The nanobody covers a patch of β-strands and an adjoining loop on a nuclear transport factor 2 family protein from Brucella, a surface that mixes small hydrophobic side chains, charged ones and exposed backbone.

Target: MNVETFLQADRLRHDAFIAGDTDVLNRLMADECLYIHTTGNIDRKDELINKIASRALIYHAIENSVDHAILYENNTAIIAGRLRMSLERTGIPAAVHIRYCCAWKHDTTGPQMISWQSTPLAAS

Starting nanobody: QVQLQESGGGLVQAGGSLRLSCAASGSRIRDDFVGWYRQAPGKQREFVAISMTGKTNYAGSVKGRFTISRDNAKNTVYLQMNSLEPEDTAVYYCNVFVSNSQYWGQGTQVTVSA

Predicted complex (target, then binder):
Amino acid sequence: MNVETFLQADRLRHDAFIAGDTDVLNRLMADECLYIHTTGNIDRKDELINKIASRALIYHAIENSVDHAILYENNTAIIAGRLRMSLERTGIPAAVHIRYCCAWKHDTTGPQMISWQSTPLAAS
Amino acid sequence: QVQLQESGGGLVQAGGSLRLSCAASGSRIRDDFVGWYRQAPGKQREFVAISMTGKTNYAGSVKGRFTISRDNAKNTVYLQMNSLEPEDTAVYYCNVFVSNSQYWGQGTQVTVSA
């Protein structure tokens, strides 16, 4: 297993967020996933997917720059990078610029994200 | 401080076309999210289109009919609107995110008559 497998899965996850494709998100997010938003709120997998399905959370565009990708034991990866995102929270437009760190596992069912967290980047 | 000036709105018959422009001043917007939103009377503002480096996205209701584009030399964003329908009647707003700040234009009225 190489790091590109996880990088591709993460790109697919971003595309699914924008498309609102909950079937893809169900495959790419682990049941135990902890998703920490820039606001500090934590969503479990079902909570996040329900927000996307109900359009309480809408992603319009995501620009990702991967800074680090670290492979452990051929089946686990940590990816860190920067995102700029255009989104709506309950109909209110927002843009965020963040440093993120996420972790992925790979088992017989494929790559699954187990954690996501982000820190806002200051305007520079 | 970024300042945005929309133009190109007006009255058009259903099936017609309009091209909206949004000229930016005070900062270059080449690497920023730029987009269009619209608000019809009595409705909430809704997303229309967004452009970023090499990528675009559209609301489902306008996909295939509207095209967002940029002219970086003129620091200007465009919205080409084809096959207009009466449901497209709204004030259209240019929107730019620069650093941590959001900027809006004053809006331009588009009216599509049956």
């Amino acid at each position: 297993m190489n790091v590109e497998t996880f990088l591709q899965a993460d790109r697919l996850r971003h595309d699914a967020f924008i498309a609102g494709d909950t079937d893809v998100l169900n495959r790419l997010m682990a049941d135990e996933c902890l998703y920490i938003h820039t606001t500090g709120n934590i969503d479990r997998k079902d909570e996040l997917i329900n927000k996307i399905a109900s359009r309480a959370l809408i992603y319009h565009a995501i620009e990702n720059s991967v800074d680090h990708a670290i492979l452990y034991e051929n089946n686990t990866a940590i990816i860190a990078g920067r995102l700029r995102m255009s989104l709506e929270r309950t109909g209110i437009p927002a843009a965020v610029h963040i440093r993120y760190c996420c972790a992925w596992k790979h088992d017989t069912t494929g790559p699954q994200m187990i954690s996501w967290q982000s820190t806002p980047l200051a305007a520079s | 401080q970024v300042q945005l000036q929309e133009s190109g709105g007006g009255l058009v018959q259903a099936g017609g076309s309009l091209r909206l422009s949004c000229a930016a001043s005070g900062s270059r917007i080449r690497d920023d999210f730029v987009g269009w939103y619209r608000q019809a009377p009595g409705k909430q503002r809704e997303f229309v289109a967004i452009s970023m480096t090499g990528k675009t996205n559209y609301a489902g209701s306008v996909k295939g009919r509207f095209t967002i584009s940029r002219d970086n030399a003129k620091n200007t964003v465009y919205l080409q609107m084809n096959s207009l329908e009466p449901e497209d009647t709204a004030v259209y707003y240019c929107n730019v995110f620069v650093s941590n700040s959001q900027y809006w234009g004053q809006g331009t009225q588009v009216t599509v008559s049956a």

Numbering is sequential along each chain, not an antibody scheme. The structures and the changes in binding are all computed predictions, not measurements.

At the outset, CDR1 lies against target residues R84 to S86, and CDR2 follows the target's H60 to E63. CDR3 meets target A94 and A95, while the framework rests on H60 and P93. Each mutant is compared with the parent sequence, the best design up to that point.

## Mutant 1: N57T

Binder N57, in CDR2, hydrogen bonds to the backbone of target H60. Threonine is expected to hurt. It keeps that bond and packs against H60, while binder I50 loses touch with the histidine, but these contacts do not clearly explain the cost.

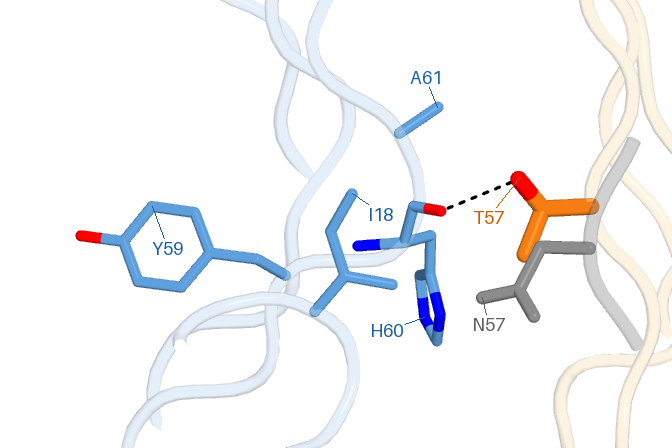
N57T beside target H60 and A61, with the old side chain gray, the new one orange and target residues blue. The close-ups each come from a single predicted structure, whose polar contacts are dashed; the text follows the consensus of the predictions, so the two can differ.

## Mutant 2: T53R, N57Y, F97Y

Binder T53 grazes target E63, N57 bonds to H60, and F97 in CDR3 lies on A94 and A95. Together the replacements are expected to make little difference. R53 finds no steady partner, Y57 covers target I18, H60 and A61 and bonds to E63, and Y97 adds a bond to the A94 backbone. Losses elsewhere, including binder D31's bond to target R84, may cancel these gains.

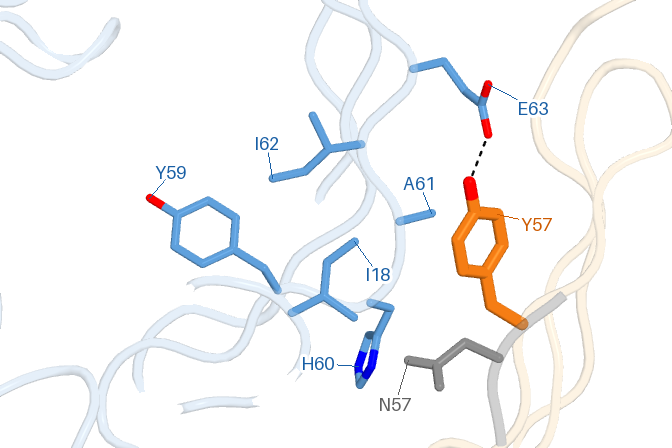
N57Y with target I18, H60, A61 and E63.

## Mutant 3: I50F

Binder I50, in CDR2, packs against target H60. Phenylalanine is expected to hurt badly, and no reliable complex emerges. A rigid ring may be too bulky for this spot.

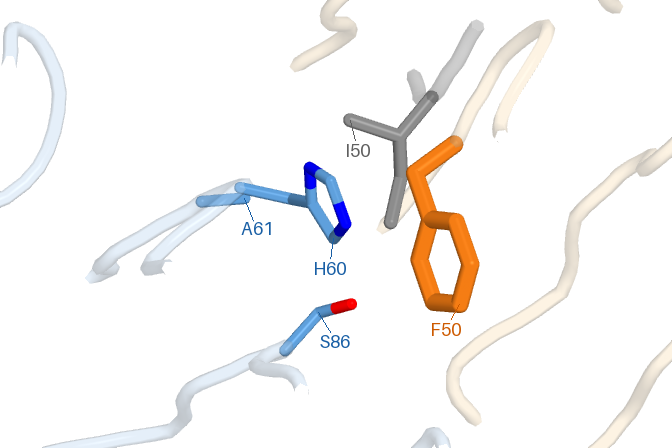
I50F near target H60, A61 and S86.

## Mutant 4: F33Y

In CDR1, F33 rests on target R84, M85 and S86. The added hydroxyl leaves predicted binding about level. Y33 trades S86 for A95 and bonds to the target's V96 backbone, perhaps only repaying the cost of taking a polar group out of water.

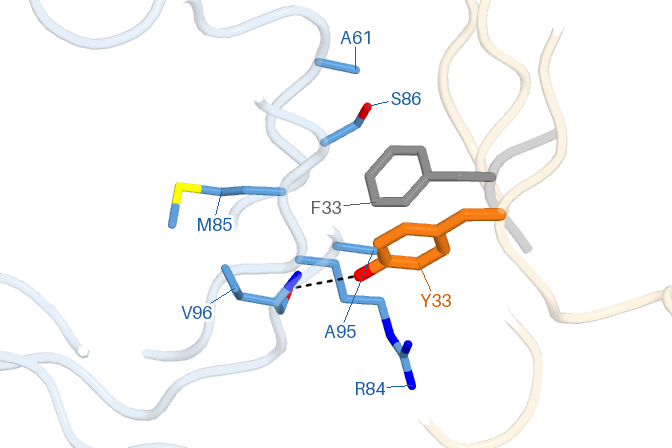
F33Y with target R84, M85, A95 and V96.

## Mutant 5: D31E

Binder D31, also in CDR1, makes a backbone hydrogen bond to target R84. No real change is expected from glutamate. The bond persists, presumably because it does not depend on side-chain length.

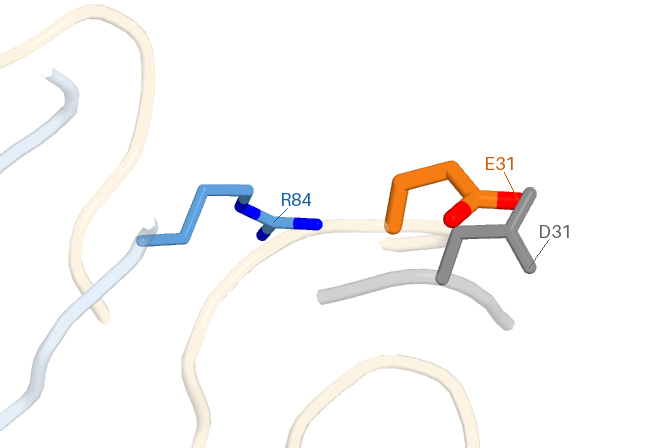
D31E next to target R84.

## Mutant 6: S99D

S99, in CDR3, only brushes target A123. Aspartate is expected neither to help nor to hurt. It packs on A123, but an alanine offers its charge no partner.

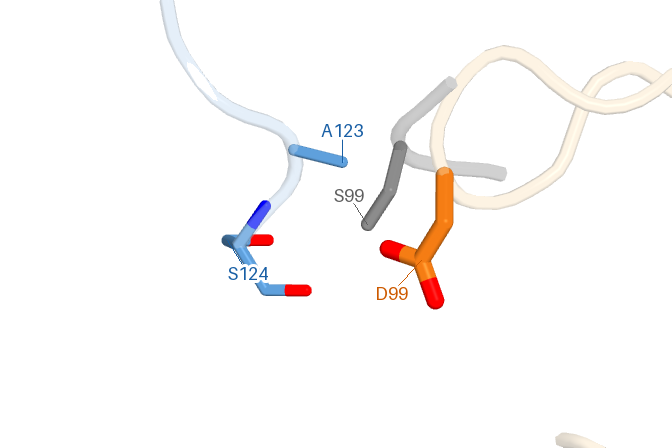
S99D beside target A123 and S124.

## Mutant 7: F33V

This replacement removes the binder ring lying across target R84 to S86. It is expected to help, and the mutant becomes the parent sequence. V33 touches target A95, while binder M52 gains R84 and M85 and binder K55 reaches E63. The smaller residue may let CDR2 settle closer.

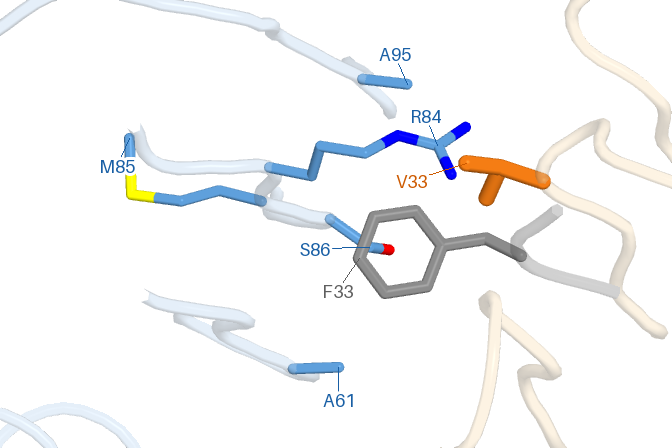
F33V with target R84, M85, S86 and A95.

## Mutant 8: D31G, V33N, S99L

In the parent, D31 bonds to target R84, V33 touches A95 and S99 skims A123. The trio comes out roughly neutral in the prediction. G31 loses the bond, N33 keeps A95 and bonds to the target's M85 backbone, and L99 stays peripheral. Binder G54 and K55 add backbone bonds to target E63, so gains may offset the loss.

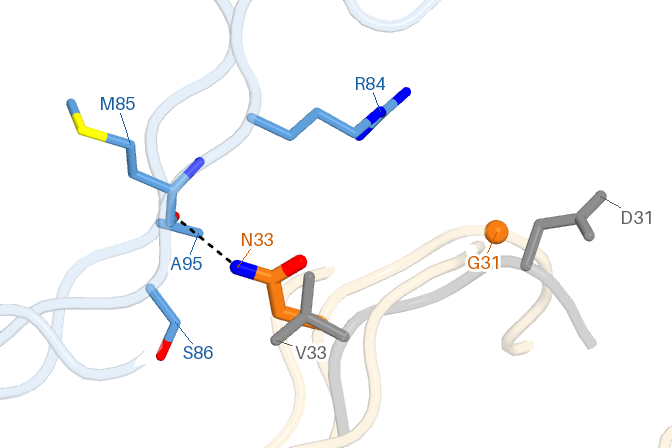
V33N and D31G with target R84, M85 and A95.

## Mutant 9: I50N, M52T, Q102F

Binder I50 now packs on target S86, M52 spans A61 to E63 and R84 to S86, and Q102 in CDR3 hardly reaches P93. This combination is expected to hurt severely, with no dependable docking. Putting small polar residues at two hydrophobic CDR2 contacts is a plausible cause, though no replacement is isolated.

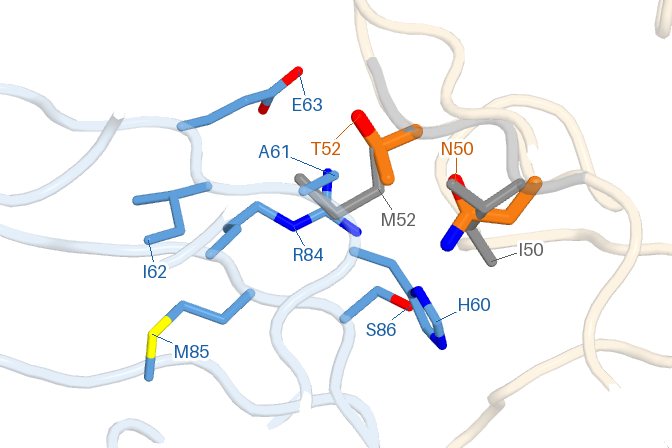
M52T and I50N overlaid on the parent's pose, with target H60 to E63 and R84 to S86.

## Mutant 10: F97Q

Binder F97 covers target P93, A94 and A95. Glutamine is expected to help and is carried forward. Q97 bonds to target S86 and the M85 backbone, and packs on S86 and A95. Binder T53 gains a bond to target E63, and S99 bonds to the target's H97 and L121 backbone. A slimmer, flexible side chain probably fits against the strand better and lets CDR3 settle.

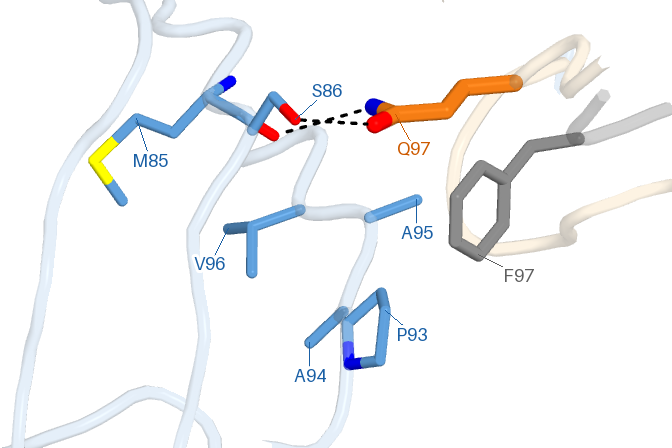
F97Q with target M85, S86 and P93 to A95.

## Mutant 11: N57Y

Tyrosine alone now replaces the binder asparagine that bonds to target H60. Predicted binding hardly moves. Y57 spreads over target I18, H60 and A61 and bonds to the I62 backbone instead, apparently an even exchange.

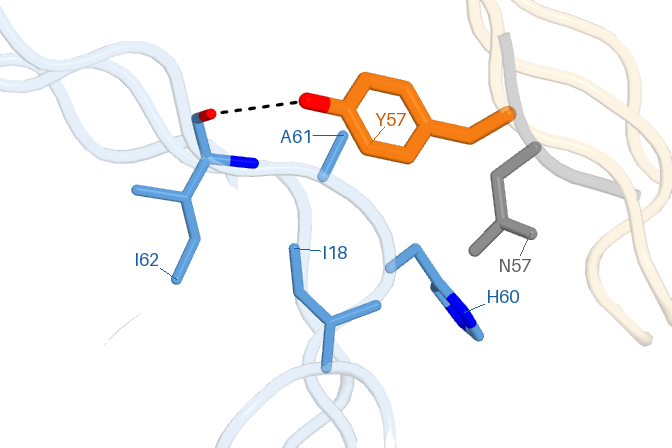
N57Y with target I18, H60, A61 and I62.

## Mutant 12: V33Q, M52D, N100W

Binder V33 grazes target R84, and M52 bridges two strands. N100, in CDR3, packs on target V96 and H97 and bonds to the backbone of H97 and L121. The replacements are expected to hurt greatly, and the model cannot place the nanobody with confidence. Aspartate near target E63 and tryptophan in place of a backbone-bonding amide are both suspects, but their effects cannot be separated.

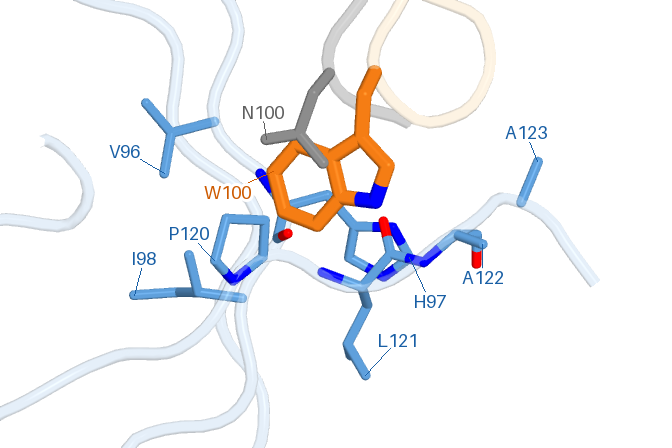
N100W overlaid on the parent's pose, with target V96, H97 and L121.

## Mutant 13: N57L

Here leucine replaces the binder amide that bonds to target H60. It is expected to hurt heavily, leaving no convincing pose. Unlike threonine and tyrosine, this side chain cannot hydrogen bond, so it may bury target backbone without satisfying it.

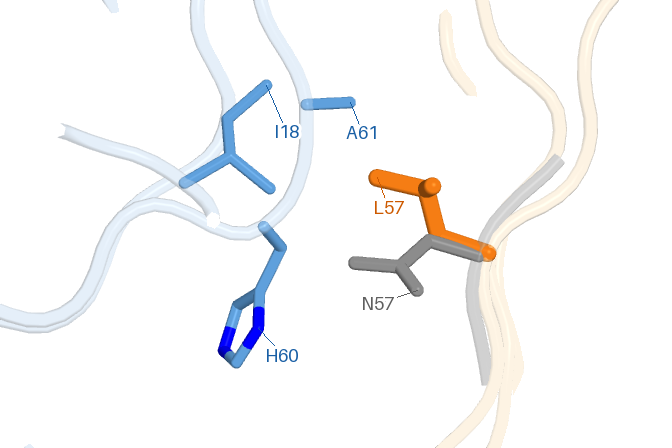
N57L overlaid on the parent's pose, with target I18, H60 and A61.

## Mutant 14: V33F, G54T, S99G

Binder V33 has little hold on target R84, and G54 has no steady contact. S99 bonds to target H97 and the backbone of L121 and A123. The set is expected to help, and all three replacements enter the parent sequence.

The restored F33 packs on target A61, E63, R84 and M85, while binder M52 withdraws from I62 and E63. T54 has no steady partner, and G99 gives up the serine's bonds. With Q97 present, the ring may sit better between the strands than it first did, but no single replacement can take the credit.

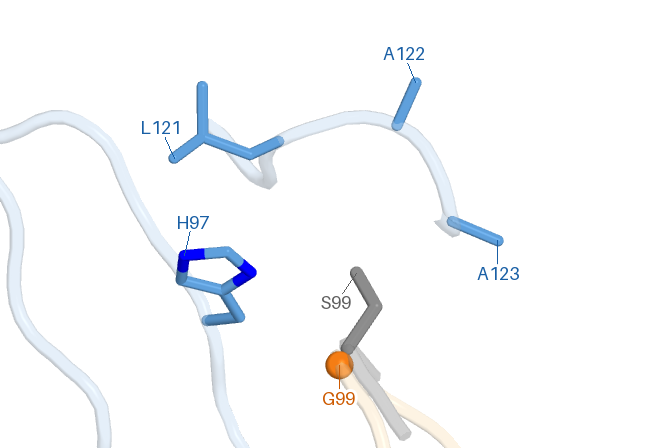
S99G with target H97 and L121 to A123.

## Mutant 15: I50V

Binder I50 now lies on target H60 and A61. Trimming it to valine is expected to change little. Both contacts remain, suggesting that a compact branched hydrophobe suffices.

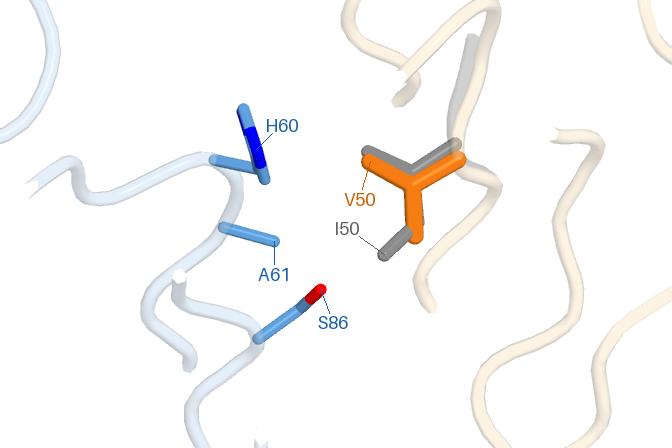
I50V with target H60, A61 and S86.

## Mutant 16: Q97L

Binder Q97 bonds to the target's M85 backbone and packs on S86 and A95. With leucine, predicted binding holds about steady. L97 keeps the packing without the bond, and binder Q102 slips off target A95. Shape may therefore matter more here than polarity.

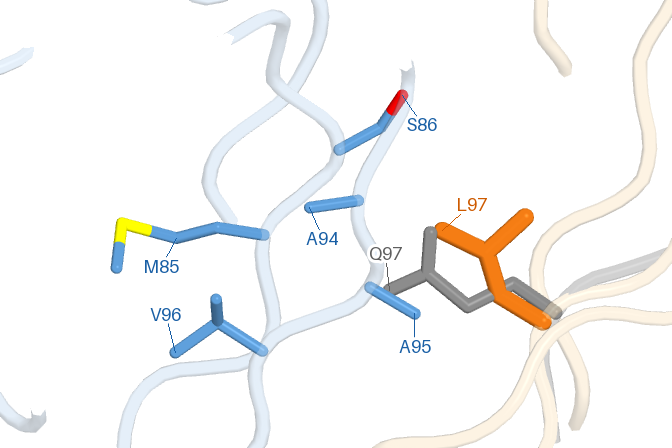
Q97L with target M85, S86 and A95.

## Mutant 17: D31K, T53Y, N57M

Binder D31, T53 and N57 hydrogen bond to target R84, E63 and H60, respectively. Replacing all three is expected to hurt. K31 keeps its backbone bond, but Y53 and M57 make only glancing contacts, and binder I50 loses H60. The two missing CDR2 bonds are a likely cause, although lysine near the target's arginine could contribute.

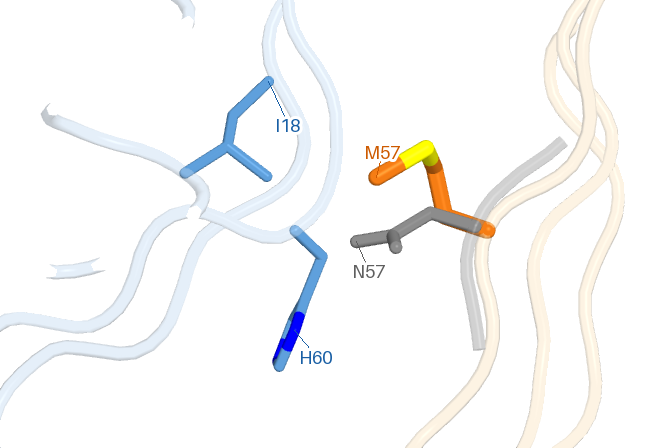
N57M beside target I18 and H60.

## What the target wants

The best design is mutant 14, which differs from the start by G54T, F97Q and S99G. It has a confidently modelled interface and is predicted to bind far better than the starting nanobody.

Final nanobody: QVQLQESGGGLVQAGGSLRLSCAASGSRIRDDFVGWYRQAPGKQREFVAISMTTKTNYAGSVKGRFTISRDNAKNTVYLQMNSLEPEDTAVYYCNVQVGNSQYWGQGTQVTVSA

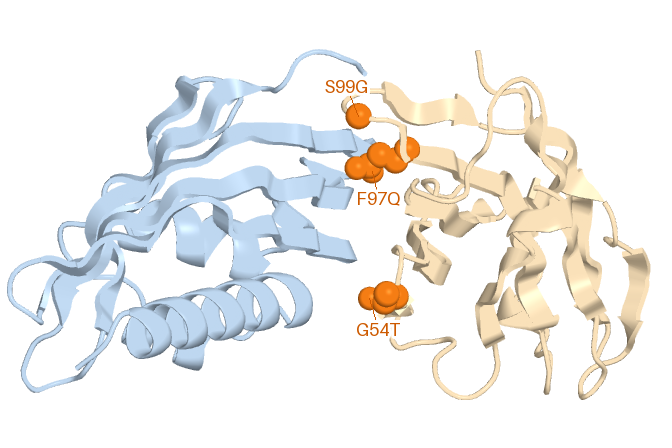
The final complex, with the target pale blue, the binder pale orange and the side chains that differ from the start as orange spheres.

The predictions favor hydrophobic packing across the target's strands, bordered by hydrogen bonds to its backbone. Binder F33 bridges A61 and E63 to R84 and M85, though valine does better in the starting context. Position 50 suits isoleucine or valine against target H60 and A61, with M52 alongside. Position 57 prefers asparagine or tyrosine, and T53 supplies a bond to target E63.

In CDR3, the predictions favor glutamine or leucine at 97, against target S86 and A95. Binder N100 bonds to the target's H97 and L121 backbone, while Q102 and framework Y37 and W104 surround target P93, and framework F47 meets H60. These positions lack single replacements to test their preferences. Binder positions 31 and 99 appear tolerant.

The predictions argue against phenylalanine at 50, leucine or threonine at 57, and, less certainly, the combinations that make 52 small and polar. Extra contacts alone often bring no expected gain.